# Mutating a minibinder against a HIT domain-containing protein

The target is a HIT domain-containing protein from the Microgenomates group.

Target sequence: MKDCIFCKIVSGDISSYKVYEDKDFLSFLDIRPLTKGNCLVIPKKHYSWTYDVPSFGKYFEVAKKVGLAAQKTFKSDWICFLTLGLEVPHAHIRVIPRYKNDLHEAVINLNRIENFSEKQMINFAKKISQIIN

Starting minibinder, the first baseline: DKKKILVKFGKIESPATNGMKKSIRIKKVYFKDKKGNTMMLFAFLYKEDGKTNVFFSVLKKDKETGEYEVISEGEKTIPLSQKSFEVEVPN

In silico complex, binder last:
Amino acid sequence: MKDCIFCKIVSGDISSYKVYEDKDFLSFLDIRPLTKGNCLVIPKKHYSWTYDVPSFGKYFEVAKKVGLAAQKTFKSDWICFLTLGLEVPHAHIRVIPRYKNDLHEAVINLNRIENFSEKQMINFAKKISQIIN
Amino acid sequence: DKKKILVKFGKIESPATNGMKKSIRIKKVYFKDKKGNTMMLFAFLYKEDGKTNVFFSVLKKDKETGEYEVISEGEKTIPLSQKSFEVEVPN
Repeated sequence: MKDCIFCKIVSGDISSYKVYEDKDFLSFLDIRPLTKGNCLVIPKKHYSWTYDVPSFGKYFEVAKKVGLAAQKTFKSDWICFLTLGLEVPHAHIRVIPRYKNDLHEAVINLNRIENFSEKQMINFAKKISQIIN
Repeated sequence: DKKKILVKFGKIESPATNGMKKSIRIKKVYFKDKKGNTMMLFAFLYKEDGKTNVFFSVLKKDKETGEYEVISEGEKTIPLSQKSFEVEVPN
């Protein structure tokens, strides 16, 4: 889709802090991260919703691998997976490492955005991608 | 005792259509040392300040856990025109 920001990331027309890629899926750091190590996992083909992805189980296995790598990298306390998709109609799983003091408590606050430098984001992507099998 | 591995990476983007695209390139090259251990050369490349920055590490697969552990790492900067680089790894 020409107007889809995630399709443009897949094609390389828009840069991303890539952490994982295979034949069907791409993962990269969210540039509006809710927590340190917050990644997105998207199908390379354009599907509007996560449940439209034909390999749904494999899709979540990739999200699991990304989440575990982020958890190991940053020593997070647990991982949340979230699929909302209201702003960008291209399937994406939010992989959110959680920390006891991250101020999201029991409900993830979508307005609580962390700020990291470009240098930090490159380093995060490097460390996560090194661990992912 | 060491050997060299050549890591090849193509153009990050088509020169005719994309202009100043910057993307991260991840390369993993699996190999065996002379003792038969499974090894991986990990390379993480990104463009910044008119050059290609390279982080690389050598990992050894633990036979009991199946996990890779870093045994060495390094960094280098190469010209944008360079499409490969060599790394010395355990033989």

All structures and binding outcomes here are computed predictions, not measurements.

## The helix around target Ser129 and Gln130

Trial 1 introduces K28W/M40R/F42H, which greatly boosts predicted binding. In the binder's second strand, Lys28 hydrogen-bonded to the backbone of target Ser129 and Ile132. Trp28 keeps the Ser129 bond and lays its ring against target Tyr20 and Ile132. In the third strand, Met40 only grazed target Gln130, whereas Arg40 bonds to the backbone of Gln130 and Ile132. His42 sits against target Ser129 and Gln130 as Phe42 did, adding hydrogen bonds to both. Hydrogen-bond donors plausibly suit the exposed carbonyls at this helix end, though the mutations share the credit. This becomes the baseline.

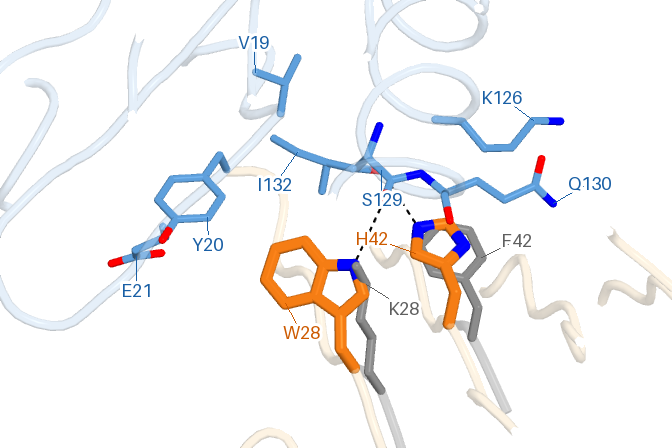
K28W and F42H near target Tyr20, Ser129, Gln130 and Ile132, with old side chains gray, new ones orange and target residues blue. Here and below, any dashes link polar atoms that lie close in one sampled model; only those that persist from model to model count as bonds in the text.

In trial 2, F55Y/S57D leaves the binder's predicted hold far looser. Both positions lie in the fourth strand. Tyr55 still rests on target Lys126, and Asp57 bonds to target Gln130 as Ser57 did. However, binder His42 and Glu73 lose bonds to Gln130, so the added charge or bulk may disturb that network. The baseline stays.

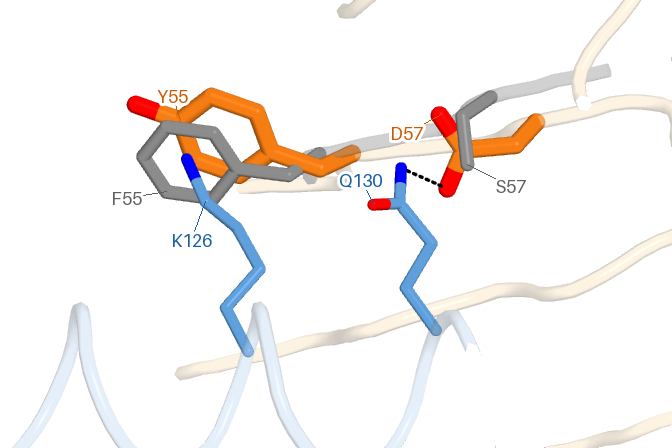
F55Y and S57D beside target Lys126 and Gln130.

## The loop from target Ser11 to Ser15

For trial 3's E13K/P15M/S23N/L45I variant, the computed strength of binding grows. Binder loop residue Glu13 had no lasting contact, but Lys13 forms a salt bridge with target Asp13, touches Gly12 and bonds to the Ser11 backbone. Binder Asn23 hydrogen-bonds to target Ser15 and the Gly12 backbone, where Ser23 only brushed Ser15. Binder Met15 skims the loop, and position 45 stays off the target. The charge match and longer polar reach are plausible reasons for the gain. All four mutations enter the baseline.

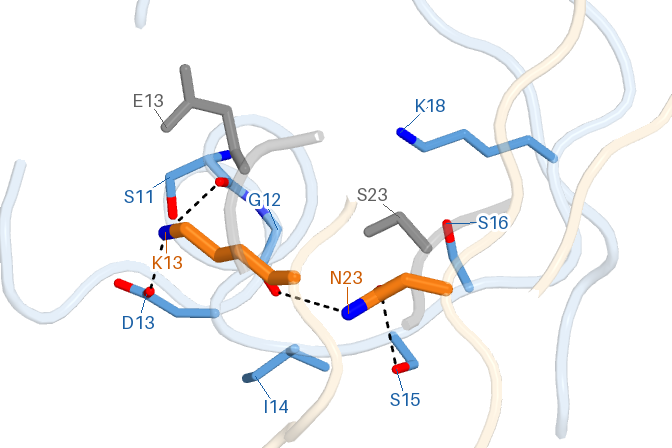
S23N and E13K beside target Ser11, Gly12, Asp13 and Ser15.

## Contacts across the binder's sheet

Predicted binding deteriorates sharply after trial 4's F55Y/E67P, and the complex cannot be placed reliably. Binder Phe55 had leaned on target Lys126, and Glu67 had paired with target Lys72. Proline removes that charge and may distort the fifth strand. The baseline is unchanged.

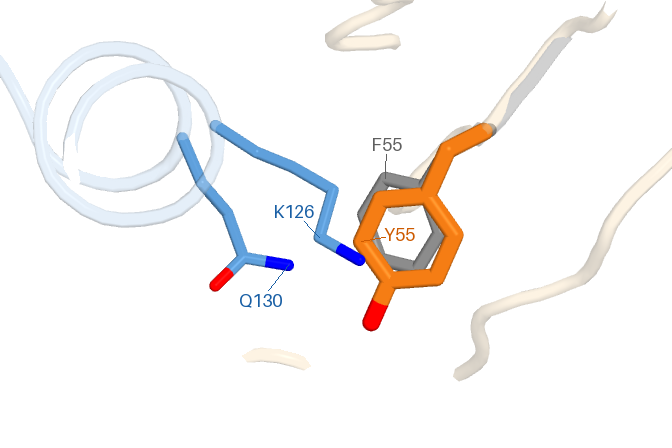
F55Y near target Lys126 and Gln130, with the variant overlaid on the earlier pose.

Against the baseline, trial 5's I26E/R40N loses heavily on predicted affinity and is discarded. No dependable bound structure emerges. Binder Ile26 had nestled against target Lys18, Val19 and Ser129, where burying a carboxylate would probably be costly. Asparagine may also be too short to make binder Arg40's backbone bonds.

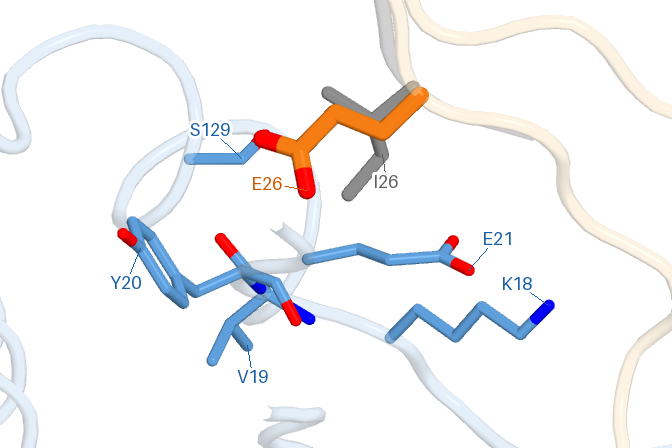
I26E near target Lys18, Val19 and Ser129, with the variant overlaid on the earlier pose.

After K22E/H42L in trial 6, the binder is expected to bind far more loosely, and its placement becomes uncertain. Binder loop residue Lys22 had formed a salt bridge with target Glu118 and touched Ile122. Glutamate would put like charges together, while leucine cannot make binder His42's side-chain hydrogen bonds. Neither mutation is kept.

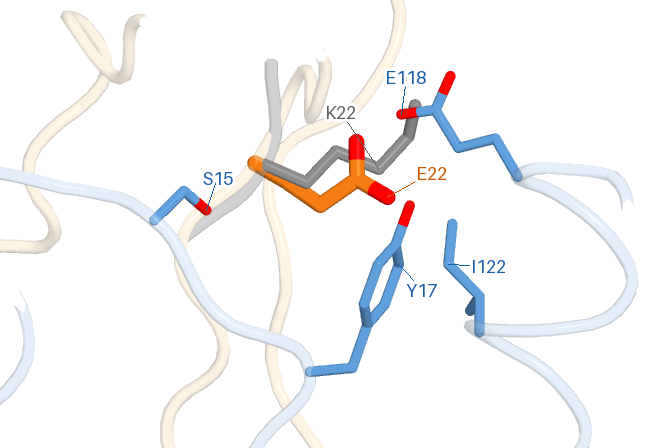
K22E near target Ser15, Tyr17, Glu118 and Ile122.

Swapped into the baseline in trial 7, K22Q/F44Y severely impairs modelled binding. Binder Gln22 keeps its backbone bond to target Ser15 but loses Glu118 and Ile122. Binder Phe44 had covered target Ile122, Ala125 and Lys126; Tyr44 keeps only Lys126 and bonds to Ser129. The binder shifts, and its Lys13 leaves the target loop. The lost charge or a poorly accommodated hydroxyl could be responsible. The baseline stands.

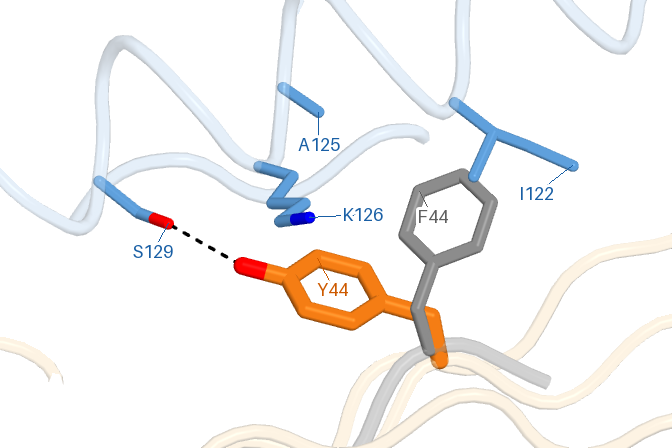
F44Y near target Ile122, Ala125, Lys126 and Ser129, with the old binder overlaid on the new pose.

Trial 8's Y46N/L59T/Y68P leaves the predicted hold much looser, with no trustworthy binding arrangement. Binder Tyr46 had touched target Ile122, and binder Leu59 had touched Gln130. Both become smaller and polar. Binder Tyr68 hardly reached the target, but proline there may disrupt the fifth strand. The variant is dropped.

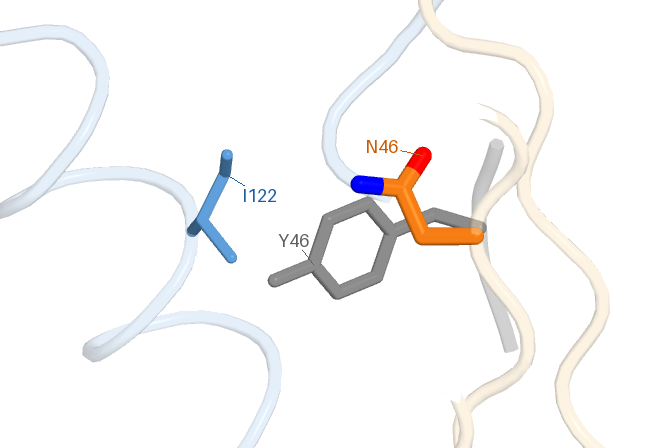
Y46N near target Ile122, with the variant overlaid on the earlier pose.

For K21E/S57A/L59M/E67F in trial 9, predicted binding strength shrinks greatly. Binder Glu21 loses Lys21's faint contact with target Glu118. Binder Ala57 and Met59 still touch target Gln130, but alanine cannot make Ser57's hydrogen bond. Binder Phe67 trades the salt bridge with target Lys72 for contact with Asn133. These polar losses may explain the decline, and the baseline remains.

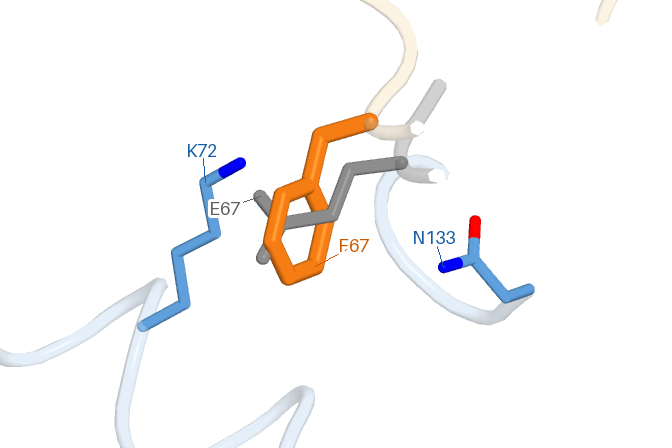
E67F beside target Lys72 and Asn133.

## Around target Lys18, Glu118 and Ile122

Computed binding improves after R25K/Y46V in trial 10. In the binder's second strand, Arg25 sat near the like charge of target Lys18, while Lys25 makes no lasting contact. Binder Val46 only grazes target Ile122, which Tyr46 had rested against, and binder His42 gains contact with target Lys126. Reduced repulsion or valine's preference for strands may help, though the contacts do not settle it. This is the new baseline.

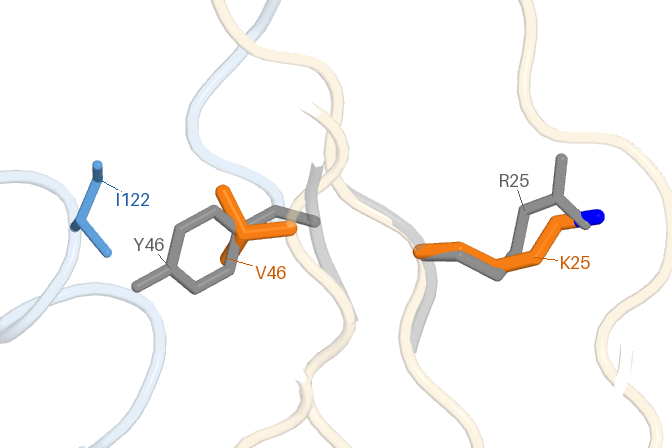
Y46V and R25K, with target Ile122 drawn.

Trial 11's K21Y/K22L/L59I/E73R loses to the baseline by a wide margin on predicted affinity, and gives no reliable complex. Leucine cannot keep binder Lys22's salt bridge to target Glu118. The mutations also replace binder Leu59 and Glu73, both partners of target Gln130, and put a ring at the peripheral position 21. The cause cannot be isolated, and none is kept.

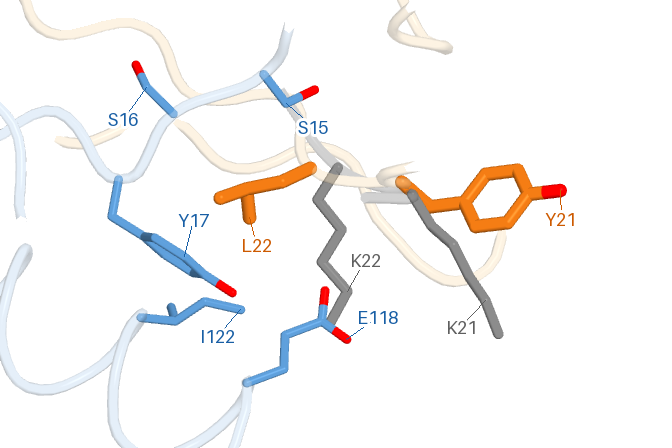
K22L and K21Y near target Ser15, Tyr17, Glu118 and Ile122.

After trial 12's K22R/W28M, the binder is predicted to bind more loosely. Binder Arg22 preserves the salt bridge with target Glu118 and bonds to Tyr17, but loses the Ser15 bond. Binder Met28 only brushes target Ser129 and Ile132, giving up Trp28's contact with Tyr20 and its backbone bond. Losing the broad ring is a likely cost, although Arg22 may contribute. The baseline is retained.

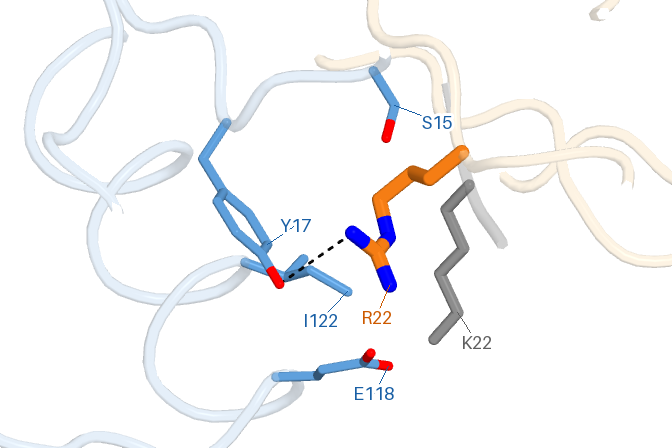
K22R beside target Ser15, Tyr17, Glu118 and Ile122.

## The face from target Ala125 to Ile132

Placed in the baseline in trial 13, K21Q/F55T impairs predicted binding and is set aside. Binder Gln21, like Lys21, only skims target Glu118. Binder Thr55 hardly reaches target Lys126, and binder His42 also loses that contact, while Glu73 loses its bond to target Gln130. Threonine is probably too small to cover the lysine's hydrocarbon stem as phenylalanine did.

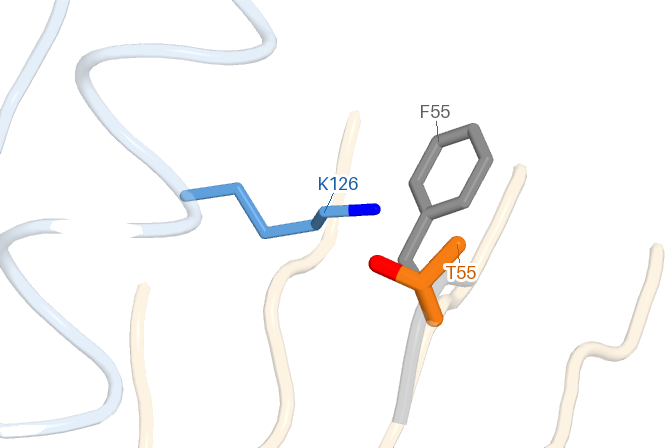
F55T beside target Lys126.

In trial 14, R40I/E73G leaves the modelled hold far looser, with no credible docked arrangement. Isoleucine cannot donate binder Arg40's hydrogen bonds to the backbone of target Gln130 and Ile132. Glycine removes binder Glu73's bond to Gln130 and may loosen its strand. The baseline stays.

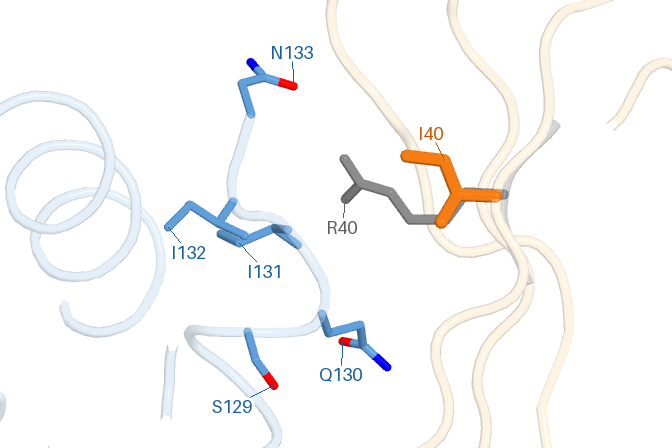
R40I near target Gln130 and Ile132, with the variant overlaid on the earlier pose.

For trial 15's R40E/F44D, expected binding strength falls steeply, and the binder's position is unresolved. Glutamate at binder position 40 would face backbone oxygens that arginine had satisfied. Aspartate replaces binder Phe44's ring over target Ala125 and Lys126 with a small charged group, probably a poor match for that surface. Both are discarded.

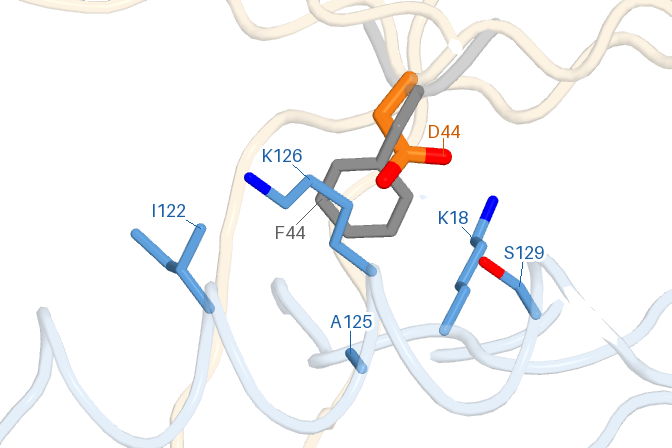
F44D near target Ile122, Ala125 and Lys126, with the variant overlaid on the earlier pose.

Predicted binding deteriorates after I26V/F55M in trial 16. The shorter binder Val26 keeps target Lys18 but loses Val19 and Ser129, which binder Trp28 now touches. Binder Met55 still lies against target Lys126, while binder Lys22 loses its salt bridge to target Glu118. A poorer fit at position 26 may contribute. The baseline is unchanged.

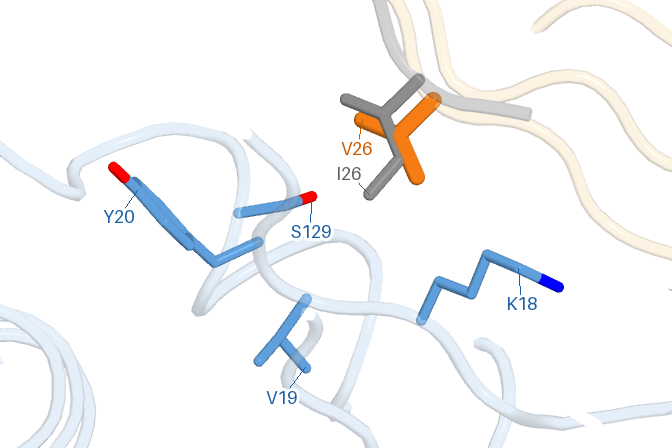
I26V beside target Lys18, Val19 and Ser129.

Against the baseline, trial 17's K21Y/R40K/S57L loses heavily on computed affinity and yields no dependable complex. Binder Lys40 keeps arginine's charge but lacks the forked group that bridged target Gln130 and Ile132. Binder Leu57 cannot make serine's bond to Gln130 and may crowd it. Tyr21 replaces a lysine with little target contact. The variant is dropped.

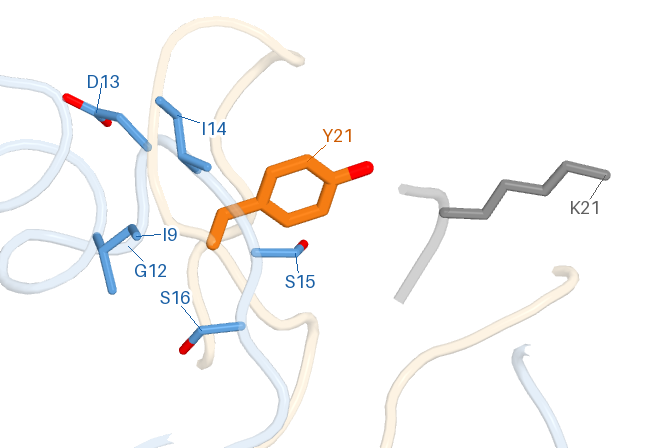
K21Y near the target loop from Gly12 to Ser16, with the variant overlaid on the earlier pose.

After M15P/N18I/H42F in trial 18, the binder is predicted to bind about as before. Binder Pro15 gives up the contacts Met15 has by now formed with target Asp13, Ile14 and Ser15, and binder Ile18, like Asn18, only skims that loop. Binder Phe42 covers target Lys126, Ser129 and Gln130 without histidine's hydrogen bonds. Those bonds may be dispensable, or offset by binder Met20's new contacts with target Glu118 and Ile122. The baseline is kept.

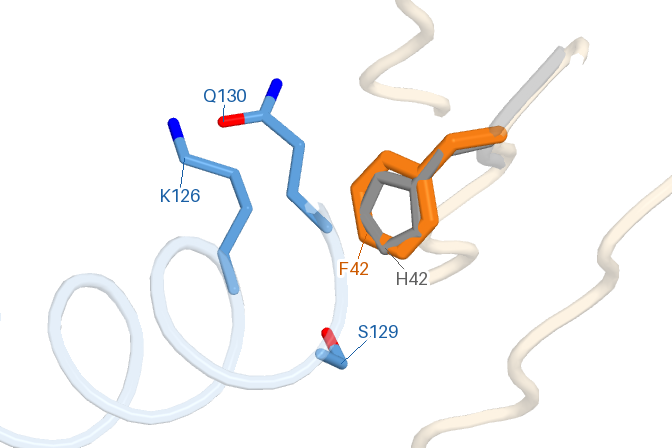
H42F beside target Lys126, Ser129 and Gln130.

## What the target wants from a binder

The best design is the baseline from trial 10, predicted to bind far better than the start. It carries E13K/P15M/S23N/R25K/K28W/M40R/F42H/L45I/Y46V.

Final sequence: DKKKILVKFGKIKSMATNGMKKNIKIKWVYFKDKKGNTMRLHAFIVKEDGKTNVFFSVLKKDKETGEYEVISEGEKTIPLSQKSFEVEVPN

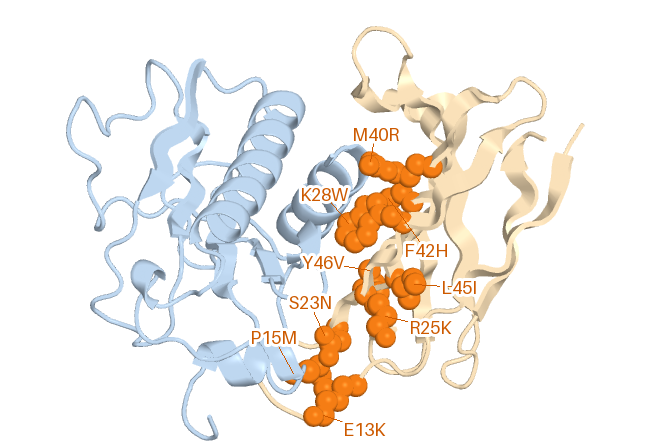
The whole final complex, with the target pale blue, the binder pale orange and side chains that differ from the start as orange spheres.

Because mutations came in groups, preferences at single positions remain inferences. The predictions favor a nonpolar core on the binder's sheet: Ile26 against target Lys18 and Val19, Trp28 against Tyr20 and Ile132, and Phe44 and Phe55 against Lys126. Binder position 42 appears to accept either a histidine or a phenylalanine ring, and position 46 can be as small as valine.

Around that core, they favor binder Arg40 donating to the target backbone at Gln130 and Ile132, with binder Ser57 and Glu73 bonding to Gln130 and Leu59 alongside. They also favor matched charges: binder Lys13 with target Asp13, Lys22 with Glu118, and Glu67 with Lys72.

The predictions argue against shrinking the core side chains, making them acidic, or adding hydroxyls to the phenylalanines. They also disfavor proline in the fifth strand and replacing binder Arg40 or Lys22, even with a residue of the same charge.